Student: The target is a bacterial DUF4268 domain-containing protein, possibly just one domain of it, and the binder is a 69-residue minibinder.

Target sequence: MPAGRLARRSDPHDWNRFDNYLKTHQGYLAHWERIGFLLEDALEWRFEEDWSRITIRGRLHFRGGYSIAVDKVLEVRSIRGRCEVRTKYYAYQALRTTPDEEVRRLFRYDNDHQYTREGHPDEHHKHIVDEAGQEHVIWVGRQNWPTLHKVIDELFTLALQLDGTLWQ

Starting binder sequence: MLEHLNREYLAYMLFIARVPLELWDRYIERIRNSKNREEAEKVVDEIVEKLPGVDEEKLRKTFEEIMNQ

The predicted pose of the binder on its target:
Amino acid sequence: MPAGRLARRSDPHDWNRFDNYLKTHQGYLAHWERIGFLLEDALEWRFEEDWSRITIRGRLHFRGGYSIAVDKVLEVRSIRGRCEVRTKYYAYQALRTTPDEEVRRLFRYDNDHQYTREGHPDEHHKHIVDEAGQEHVIWVGRQNWPTLHKVIDELFTLALQLDGTLWQ
Amino acid sequence: MLEHLNREYLAYMLFIARVPLELWDRYIERIRNSKNREEAEKVVDEIVEKLPGVDEEKLRKTFEEIMNQ
């Protein structure tokens, strides 16, 4: 078999056992709490009544006034009596609230279909805000779209760059 | 025995109630090995009594949803 076909069969965002998904998610958030960057997990998880979808909405709050607004939908399926999930929709909006309560948008990752267009072969995009306050949409693709953990890691790196004395 | 209870739904119950991850497998098996609902409820009571920071309302609500499936 061609090597390219084998490489694409292992999509890290494909169907996964729900308990593995939860353990991985919790393990990463615990890591960021231990480091002292994640201060509050205000995410709300809801199973829909027919158990076919899970919605995850709310905010993660970080040191230095940083936050990530999360809006996510997981599909749920039953395979041989086991529950599996896969991300159907995600939006991760990185923000900073300054001491004077001004909210600044830093970046966003999402798979909103309204940005799918020629030259952007799938829905996975990043939104960045330049120094003039203009928003730019960049295609990132299904091979590069991040887990929430990677979004937090990117925010952490950015926070260190913006706040050189934050972590002394 | 309540061995028919879905492990993944029980993991979700413990997750949403903020039960520490290292305790999930133990409590899941204790609930699934219970003879009946009343025995499983005693495990839920123990979780609430012994673990500070557990969200009792979410734990009991989700337990009810699982048992009524």

What does the site look like?

Tutor: The structures and the changes in binding all come from computation, not from measurement. The target offers a hydrophobic surface made of F18, L22, W45, F47, W51 and C83, along with charged D19, K23 and R82. The binder's first helix lays E8, Y9, Y12 and F15 across it. From its second helix, L21, W24 and D25 gather around target K23. Each variant is compared with the baseline, the best design up to that point.

Student: What happens with E8H, Y9I, Y12I and L21Y together in the binder?

Tutor: Predicted affinity falls sharply, and the model cannot place the binder reliably. In the baseline, binder Y9 rests on target F47, W51 and C83, while Y12 covers target F18, L22, W45 and F47 and hydrogen-bonds to the W45 backbone. Isoleucine has neither the ring nor the hydroxyl, which may matter, but the four edits cannot be judged separately.

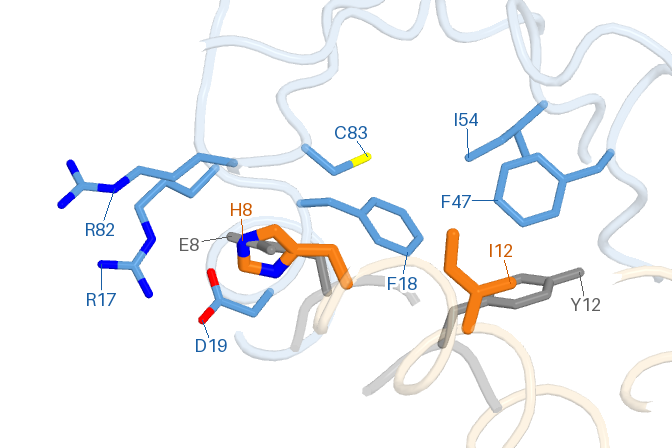
Binder edits E8H and Y12I near target F18, D19, F47 and R82, with old side chains in gray, new ones in orange and target residues in blue. Here and below, any dashes link polar atoms that lie close in one sampled model; the text counts only contacts that most of the models share.

Student: How about E8Q, A11D, F15L and I16N, all in the first helix?

Tutor: This variant is far less likely to bind, by the model, and has no dependable bound structure. Binder A11 lies against target D19, so an aspartate there could be repelled. Binder F15 and I16 both touch target W45, and their replacements offer less hydrophobic surface. Any of these could contribute.

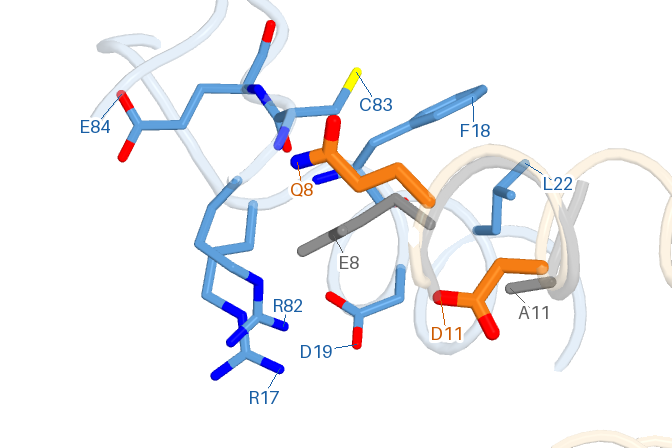
Binder edits E8Q and A11D, with the variant laid onto the earlier design's pose, near target F18, D19, L22 and R82.

Student: And Y9F alone?

Tutor: Predicted affinity rises, and Y9F enters the baseline. Phenylalanine touches target F47, W51 and C83 just as tyrosine does, so the contacts do not explain the gain. Perhaps this nonpolar patch is better served without a hydroxyl, which is costly to take out of water.

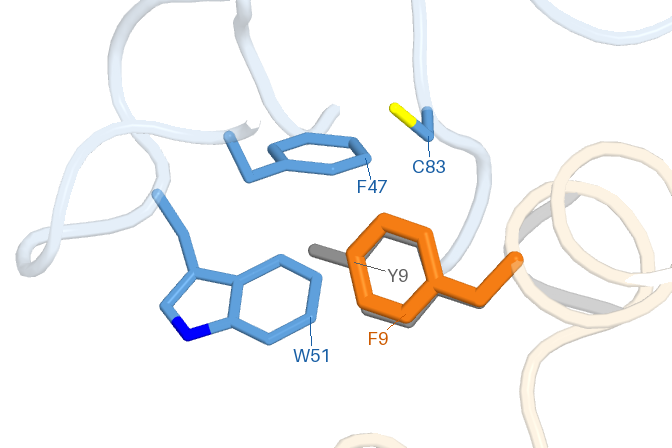
Binder edit Y9F beside target F47, W51 and C83.

Student: What does W24R do in the second helix?

Tutor: It is predicted to destabilize the complex greatly. Binder W24 lies against target L22 and K23, and with arginine no trustworthy arrangement emerges. The likely cost is the loss of a broad ring that suits both leucine and the carbon chain of lysine.

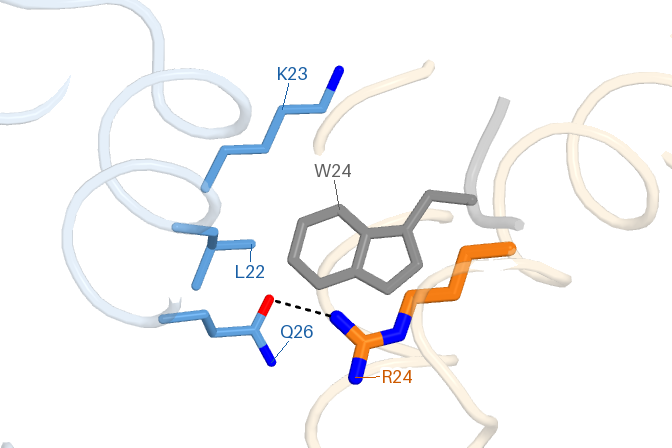
Binder edit W24R beside target L22, K23 and Q26.

Student: Back in the first helix, what about E8L?

Tutor: Predicted affinity drops steeply, and the binder's placement becomes uncertain. Binder E8 touches target F18, D19 and C83 and forms a salt bridge with target R82. Leucine removes a negative charge near target D19, but its side chain can make no polar bonds, which suggests that this position needs a polar group.

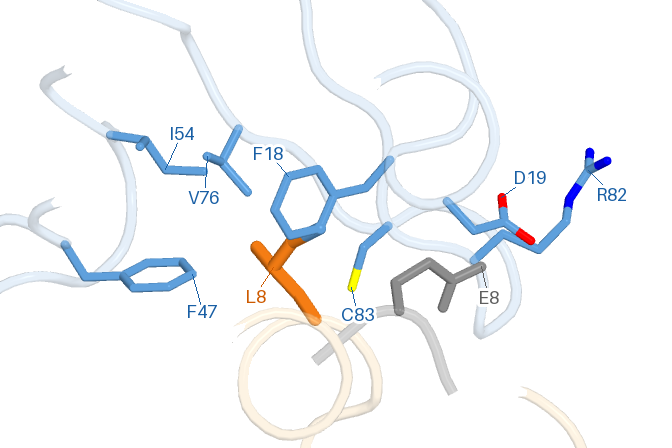
Binder edit E8L among target F18, D19, F47, R82 and C83.

Student: And E8D at the same position?

Tutor: That edit is predicted to stabilize the complex, and it is carried forward. Aspartate, one carbon shorter, keeps the salt bridge with target R82 and adds hydrogen bonds to the backbone of target D19 and C83. Binder N6 and R7 also settle against target R82, although binder Y12 loses touch with target L22. The new bonds plausibly explain the gain, since the like charge of target D19 is still close.

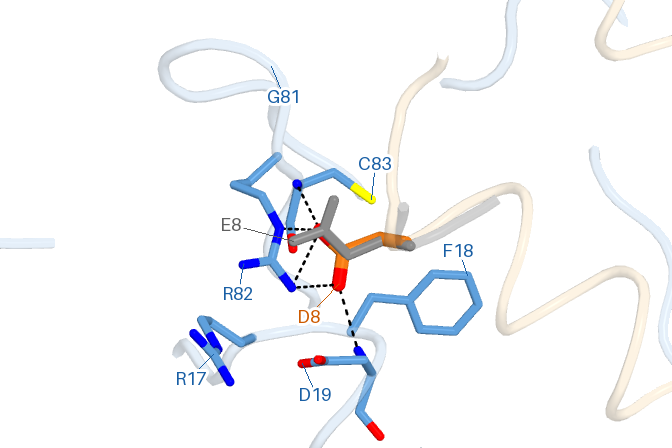
Binder edit E8D beside target F18, D19, R82 and C83.

Student: With D8 in place, how does W24R fare?

Tutor: By the model, it is again much less likely to bind. Arginine hydrogen-bonds to target Q26, but the ring's packing against target L22 and K23 disappears, as does the salt bridge from binder D25 to K23. A new contact between binder I66 and target W51 apparently does not compensate.

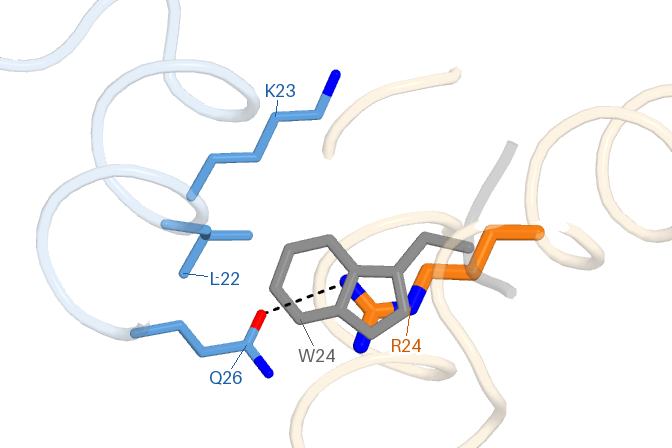
Binder edit W24R with target L22, K23 and Q26 around it.

Student: What comes of combining N6D, F9K, L14M and G53E?

Tutor: A large fall in predicted affinity. Binder K9 still reaches target W51 but lets go of F47 and C83. In the loop before the first helix, binder D6 loses the asparagine's hydrogen bond to the target G81 backbone and only grazes C83. Binder positions 14 and 53 make no lasting contact before or after. I suspect the charge placed on a hydrophobic patch, though F9K is not tested alone.

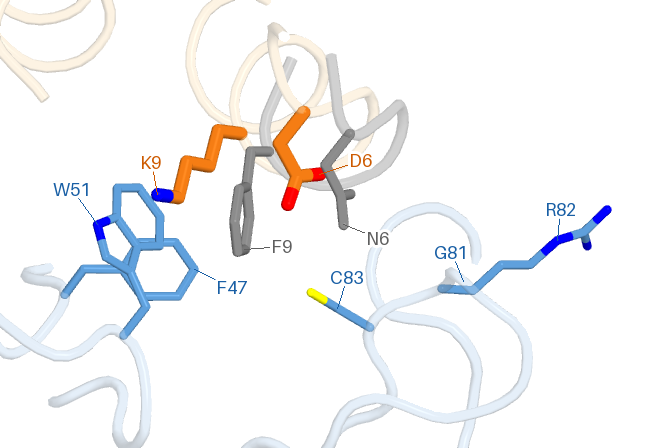
Binder edits F9K and N6D near target F47, W51, G81, R82 and C83.

Student: What about D8E with R18D?

Tutor: The pair is predicted to destabilize the complex strongly. Binder E8 finds a salt bridge with target R17, but gives up the one with R82 and the backbone bonds to target D19 and C83. Binder R18, in a loop, pairs with target D41 in the baseline, whereas aspartate there stays disengaged. Both edits remove polar interactions, so both may contribute.

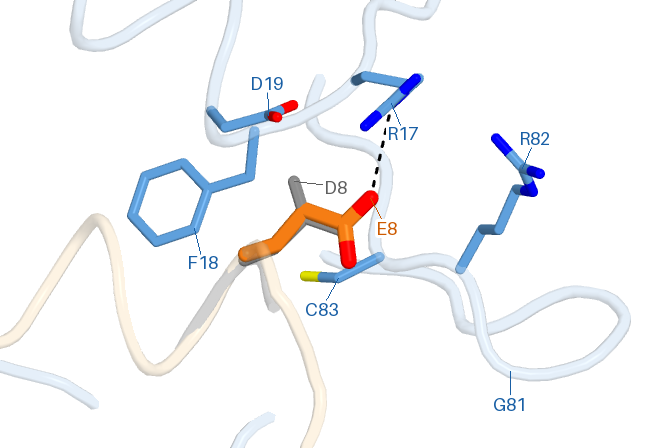
Binder edit D8E near target R17, D19, R82 and C83.

Student: And F9K with W24I?

Tutor: Binding becomes far less likely, by the model. Binder K9 again keeps only target W51, and binder I24 has no persistent partner in place of target L22 and K23. Binder D8 also loses its bond to the target D19 backbone. Packing suffers on both helices, so neither edit can take all the blame.

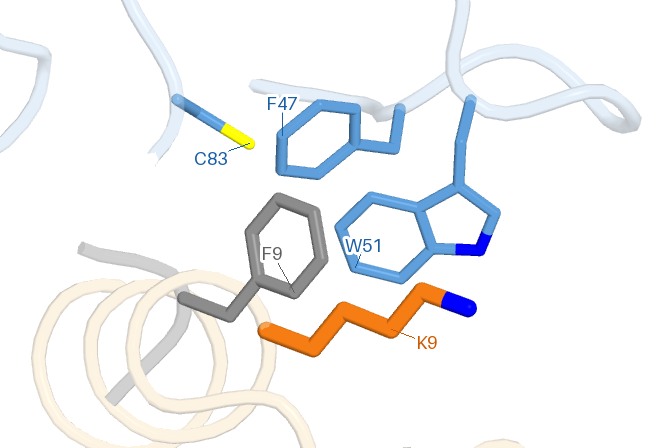
Binder edit F9K beside target F47, W51 and C83.

Student: What does D8S do?

Tutor: Predicted affinity is about unchanged, and the baseline keeps D8. Serine touches target F18 and C83 and retains the hydrogen bond to the D19 backbone. It lacks both the salt bridge with target R82 and the repulsion from D19, while binder L21 and W24 gain contact with target Q26. I infer that a short side chain able to bond to the backbone matters more here than charge.

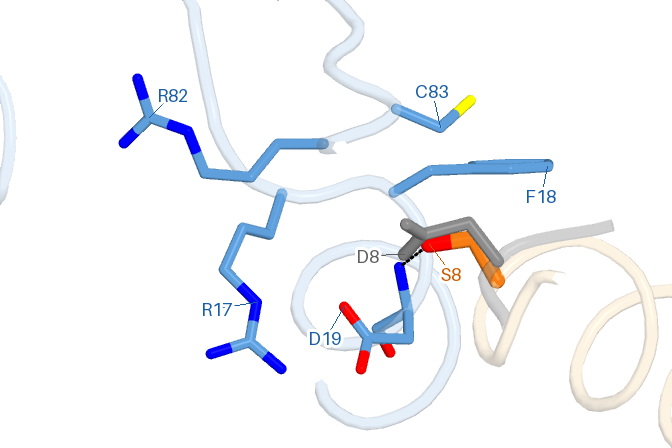
Binder edit D8S near target F18, D19, R82 and C83.

Student: How does W24L compare?

Tutor: Predicted affinity falls. Leucine is hydrophobic, yet fails to maintain the contacts with target L22 and K23, probably because it is too small. The first helix's contacts change too: binder Y12 moves its backbone hydrogen bond from target W45 to F47, and binder D8 loses its bond to target D19.

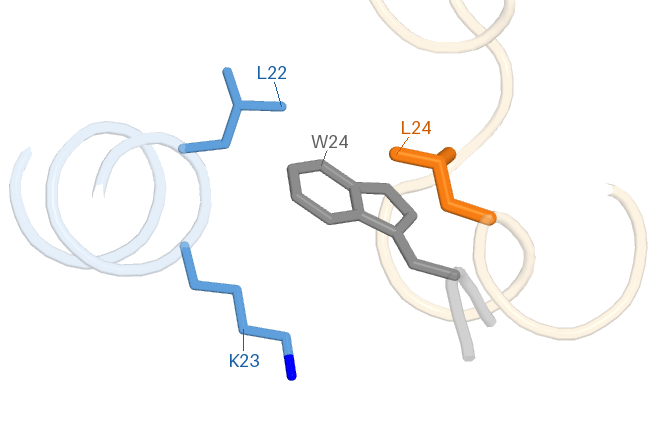
Binder edit W24L beside target L22 and K23.

Student: And W24K?

Tutor: This variant is less likely to bind, by the model, so W24 stays. Like arginine, lysine trades packing against target L22 and K23 for a hydrogen bond to Q26. Since neutral leucine also loses ground, the missing ring is a better common explanation than positive charge.

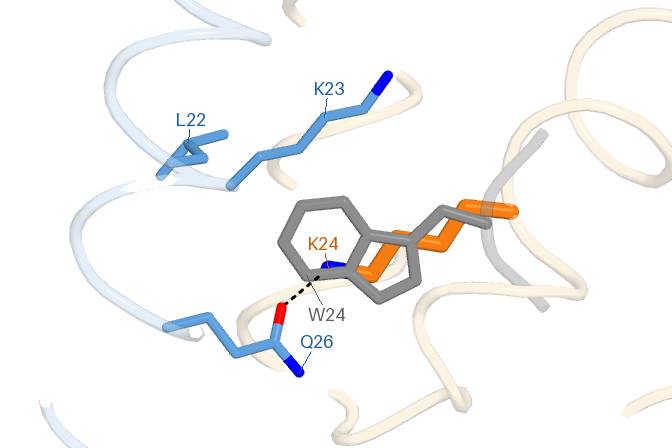
Binder edit W24K beside target L22, K23 and Q26.

Student: What happens with N6D and F9L?

Tutor: Together they are predicted to stabilize the complex, and both join the baseline. Binder L9 keeps target F47, W51 and C83, so an aromatic ring seems unnecessary there. Binder D6 rests against target G81 and R82 without the former hydrogen bond. Elsewhere, binder D8 gains a bond to the target F18 backbone, and binder Y12 regains target L22. Which edit drives the gain is unresolved.

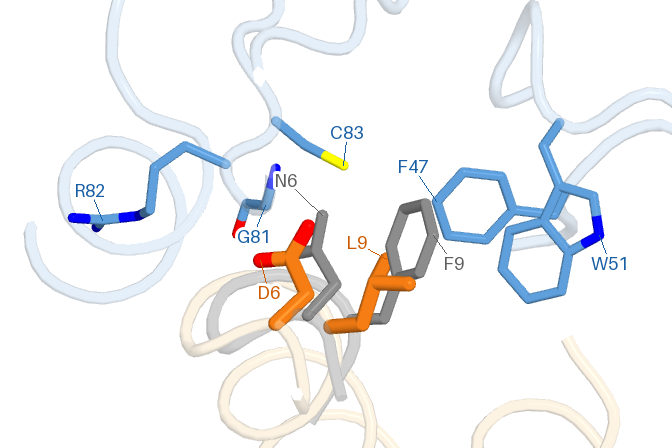
Binder edits F9L and N6D near target F47, W51, G81, R82 and C83.

Student: What about L21Q in the second helix?

Tutor: Predicted affinity goes down. Both side chains touch target K23, so the local contact offers little explanation. Farther away, binder A11 parts from target D19, and binder D8 loses its bond to target F18. Leucine may help seat the binder as a whole.

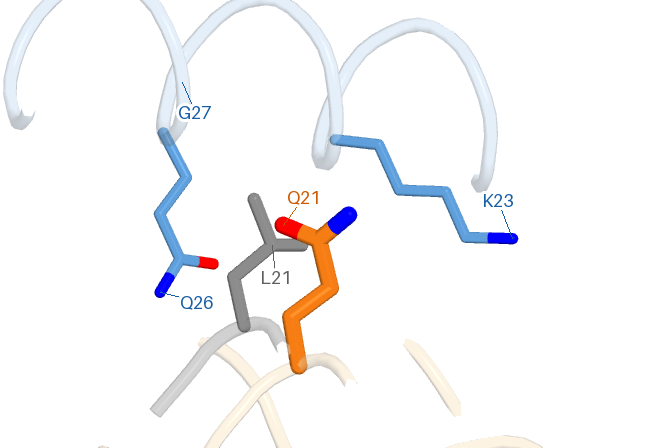
Binder edit L21Q near target K23, Q26 and G27.

Student: And R7K, at the start of the first helix?

Tutor: Predicted affinity stays about level, and the baseline stands. Binder R7 sits near the like charge of target R82, which lysine only brushes. Exchanging one positive side chain for another seems to matter little here.

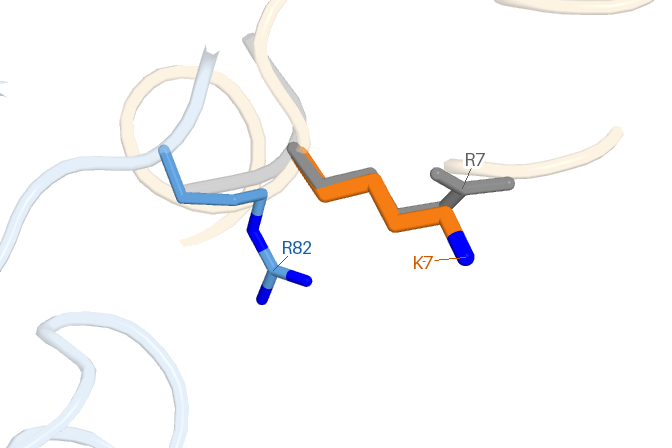
Binder edit R7K beside target R82.

Student: What do D6N, R7P, Y12W and Q69M do together?

Tutor: The variant is more likely to bind, by the model, and all four edits are kept. Binder N6 recovers its hydrogen bond to the target G81 backbone. Binder P7 lies against target R82 without a repelling charge, and proline is generally well tolerated at the start of a helix. Binder W12 sets a larger ring on target F18, W45 and F47, though it misses L22, and the binder's terminal M69 packs against target W51, which glutamine only skims. Binder D8 loses its bond to target F18. Each edit could help, but none is isolated.

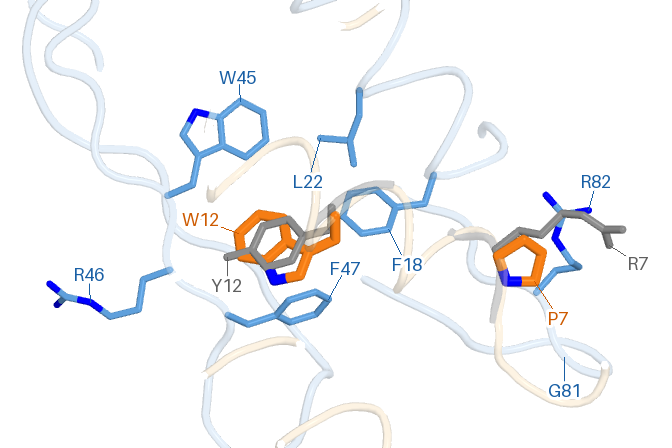
Binder edits Y12W and R7P near target F18, W45, F47 and R82.

Student: And W12I with F15Q?

Tutor: Predicted affinity falls a long way, leaving no reliable bound arrangement. In the baseline, binder W12 covers the target's aromatic cluster, and binder F15 meets target L22, H25, Q26 and W45. A smaller branched residue and a polar amide probably strip away much of that packing, though their separate costs are unknown.

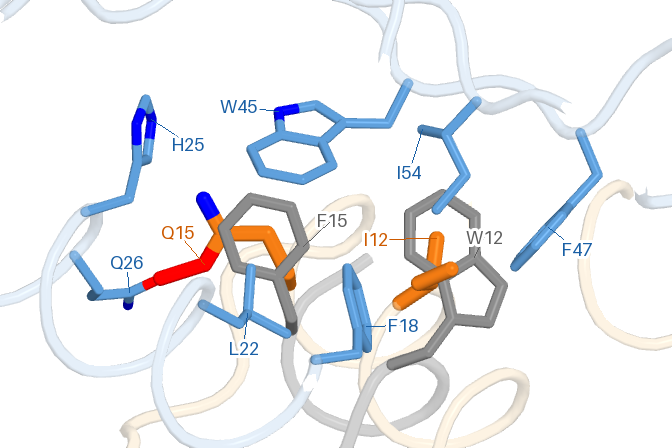
Binder edits W12I and F15Q among target F18, L22, H25, Q26, W45 and F47.

Student: Which design comes out best overall?

Tutor: The one that differs from the start by R7P, E8D, Y9L, Y12W and Q69M. Its predicted affinity is far higher than the starting binder's, and its interface is modelled with confidence.

Final binder sequence: MLEHLNPDLLAWMLFIARVPLELWDRYIERIRNSKNREEAEKVVDEIVEKLPGVDEEKLRKTFEEIMNM

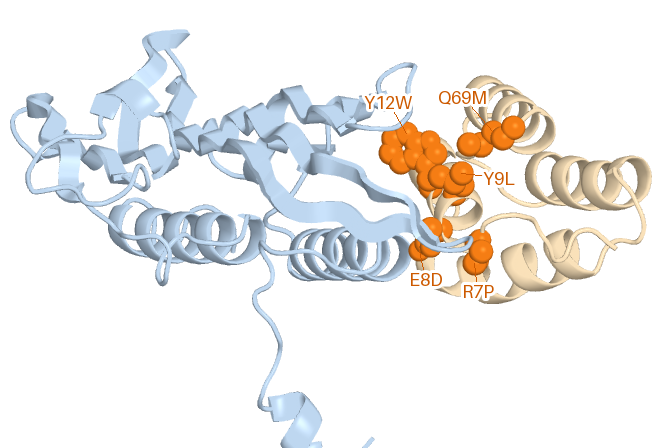
The whole final complex, with the target in pale blue, the binder in pale orange and side chains that differ from the start as orange spheres.

Student: So what does this target want from a binder?

Tutor: The predictions favor a hydrophobic helix face with a short polar anchor. At binder position 8, that means aspartate or serine bonding to the target D19 backbone. At binder position 9, leucine or phenylalanine suits target F47, W51 and C83. Aromatic rings at binder positions 12 and 15 appear to suit the surface around target W45, though that evidence comes from combined edits. The second helix does best with W24 against target L22 and K23, and leucine at binder position 21. Binder N6, P7 and M69 fit the edges, without individual proof of their value.

The predictions disfavor leucine at binder position 8, glutamine at 21, and smaller aliphatic or positive side chains at 24. They also suggest avoiding lysine at 9 and the loss of the rings at 12 and 15.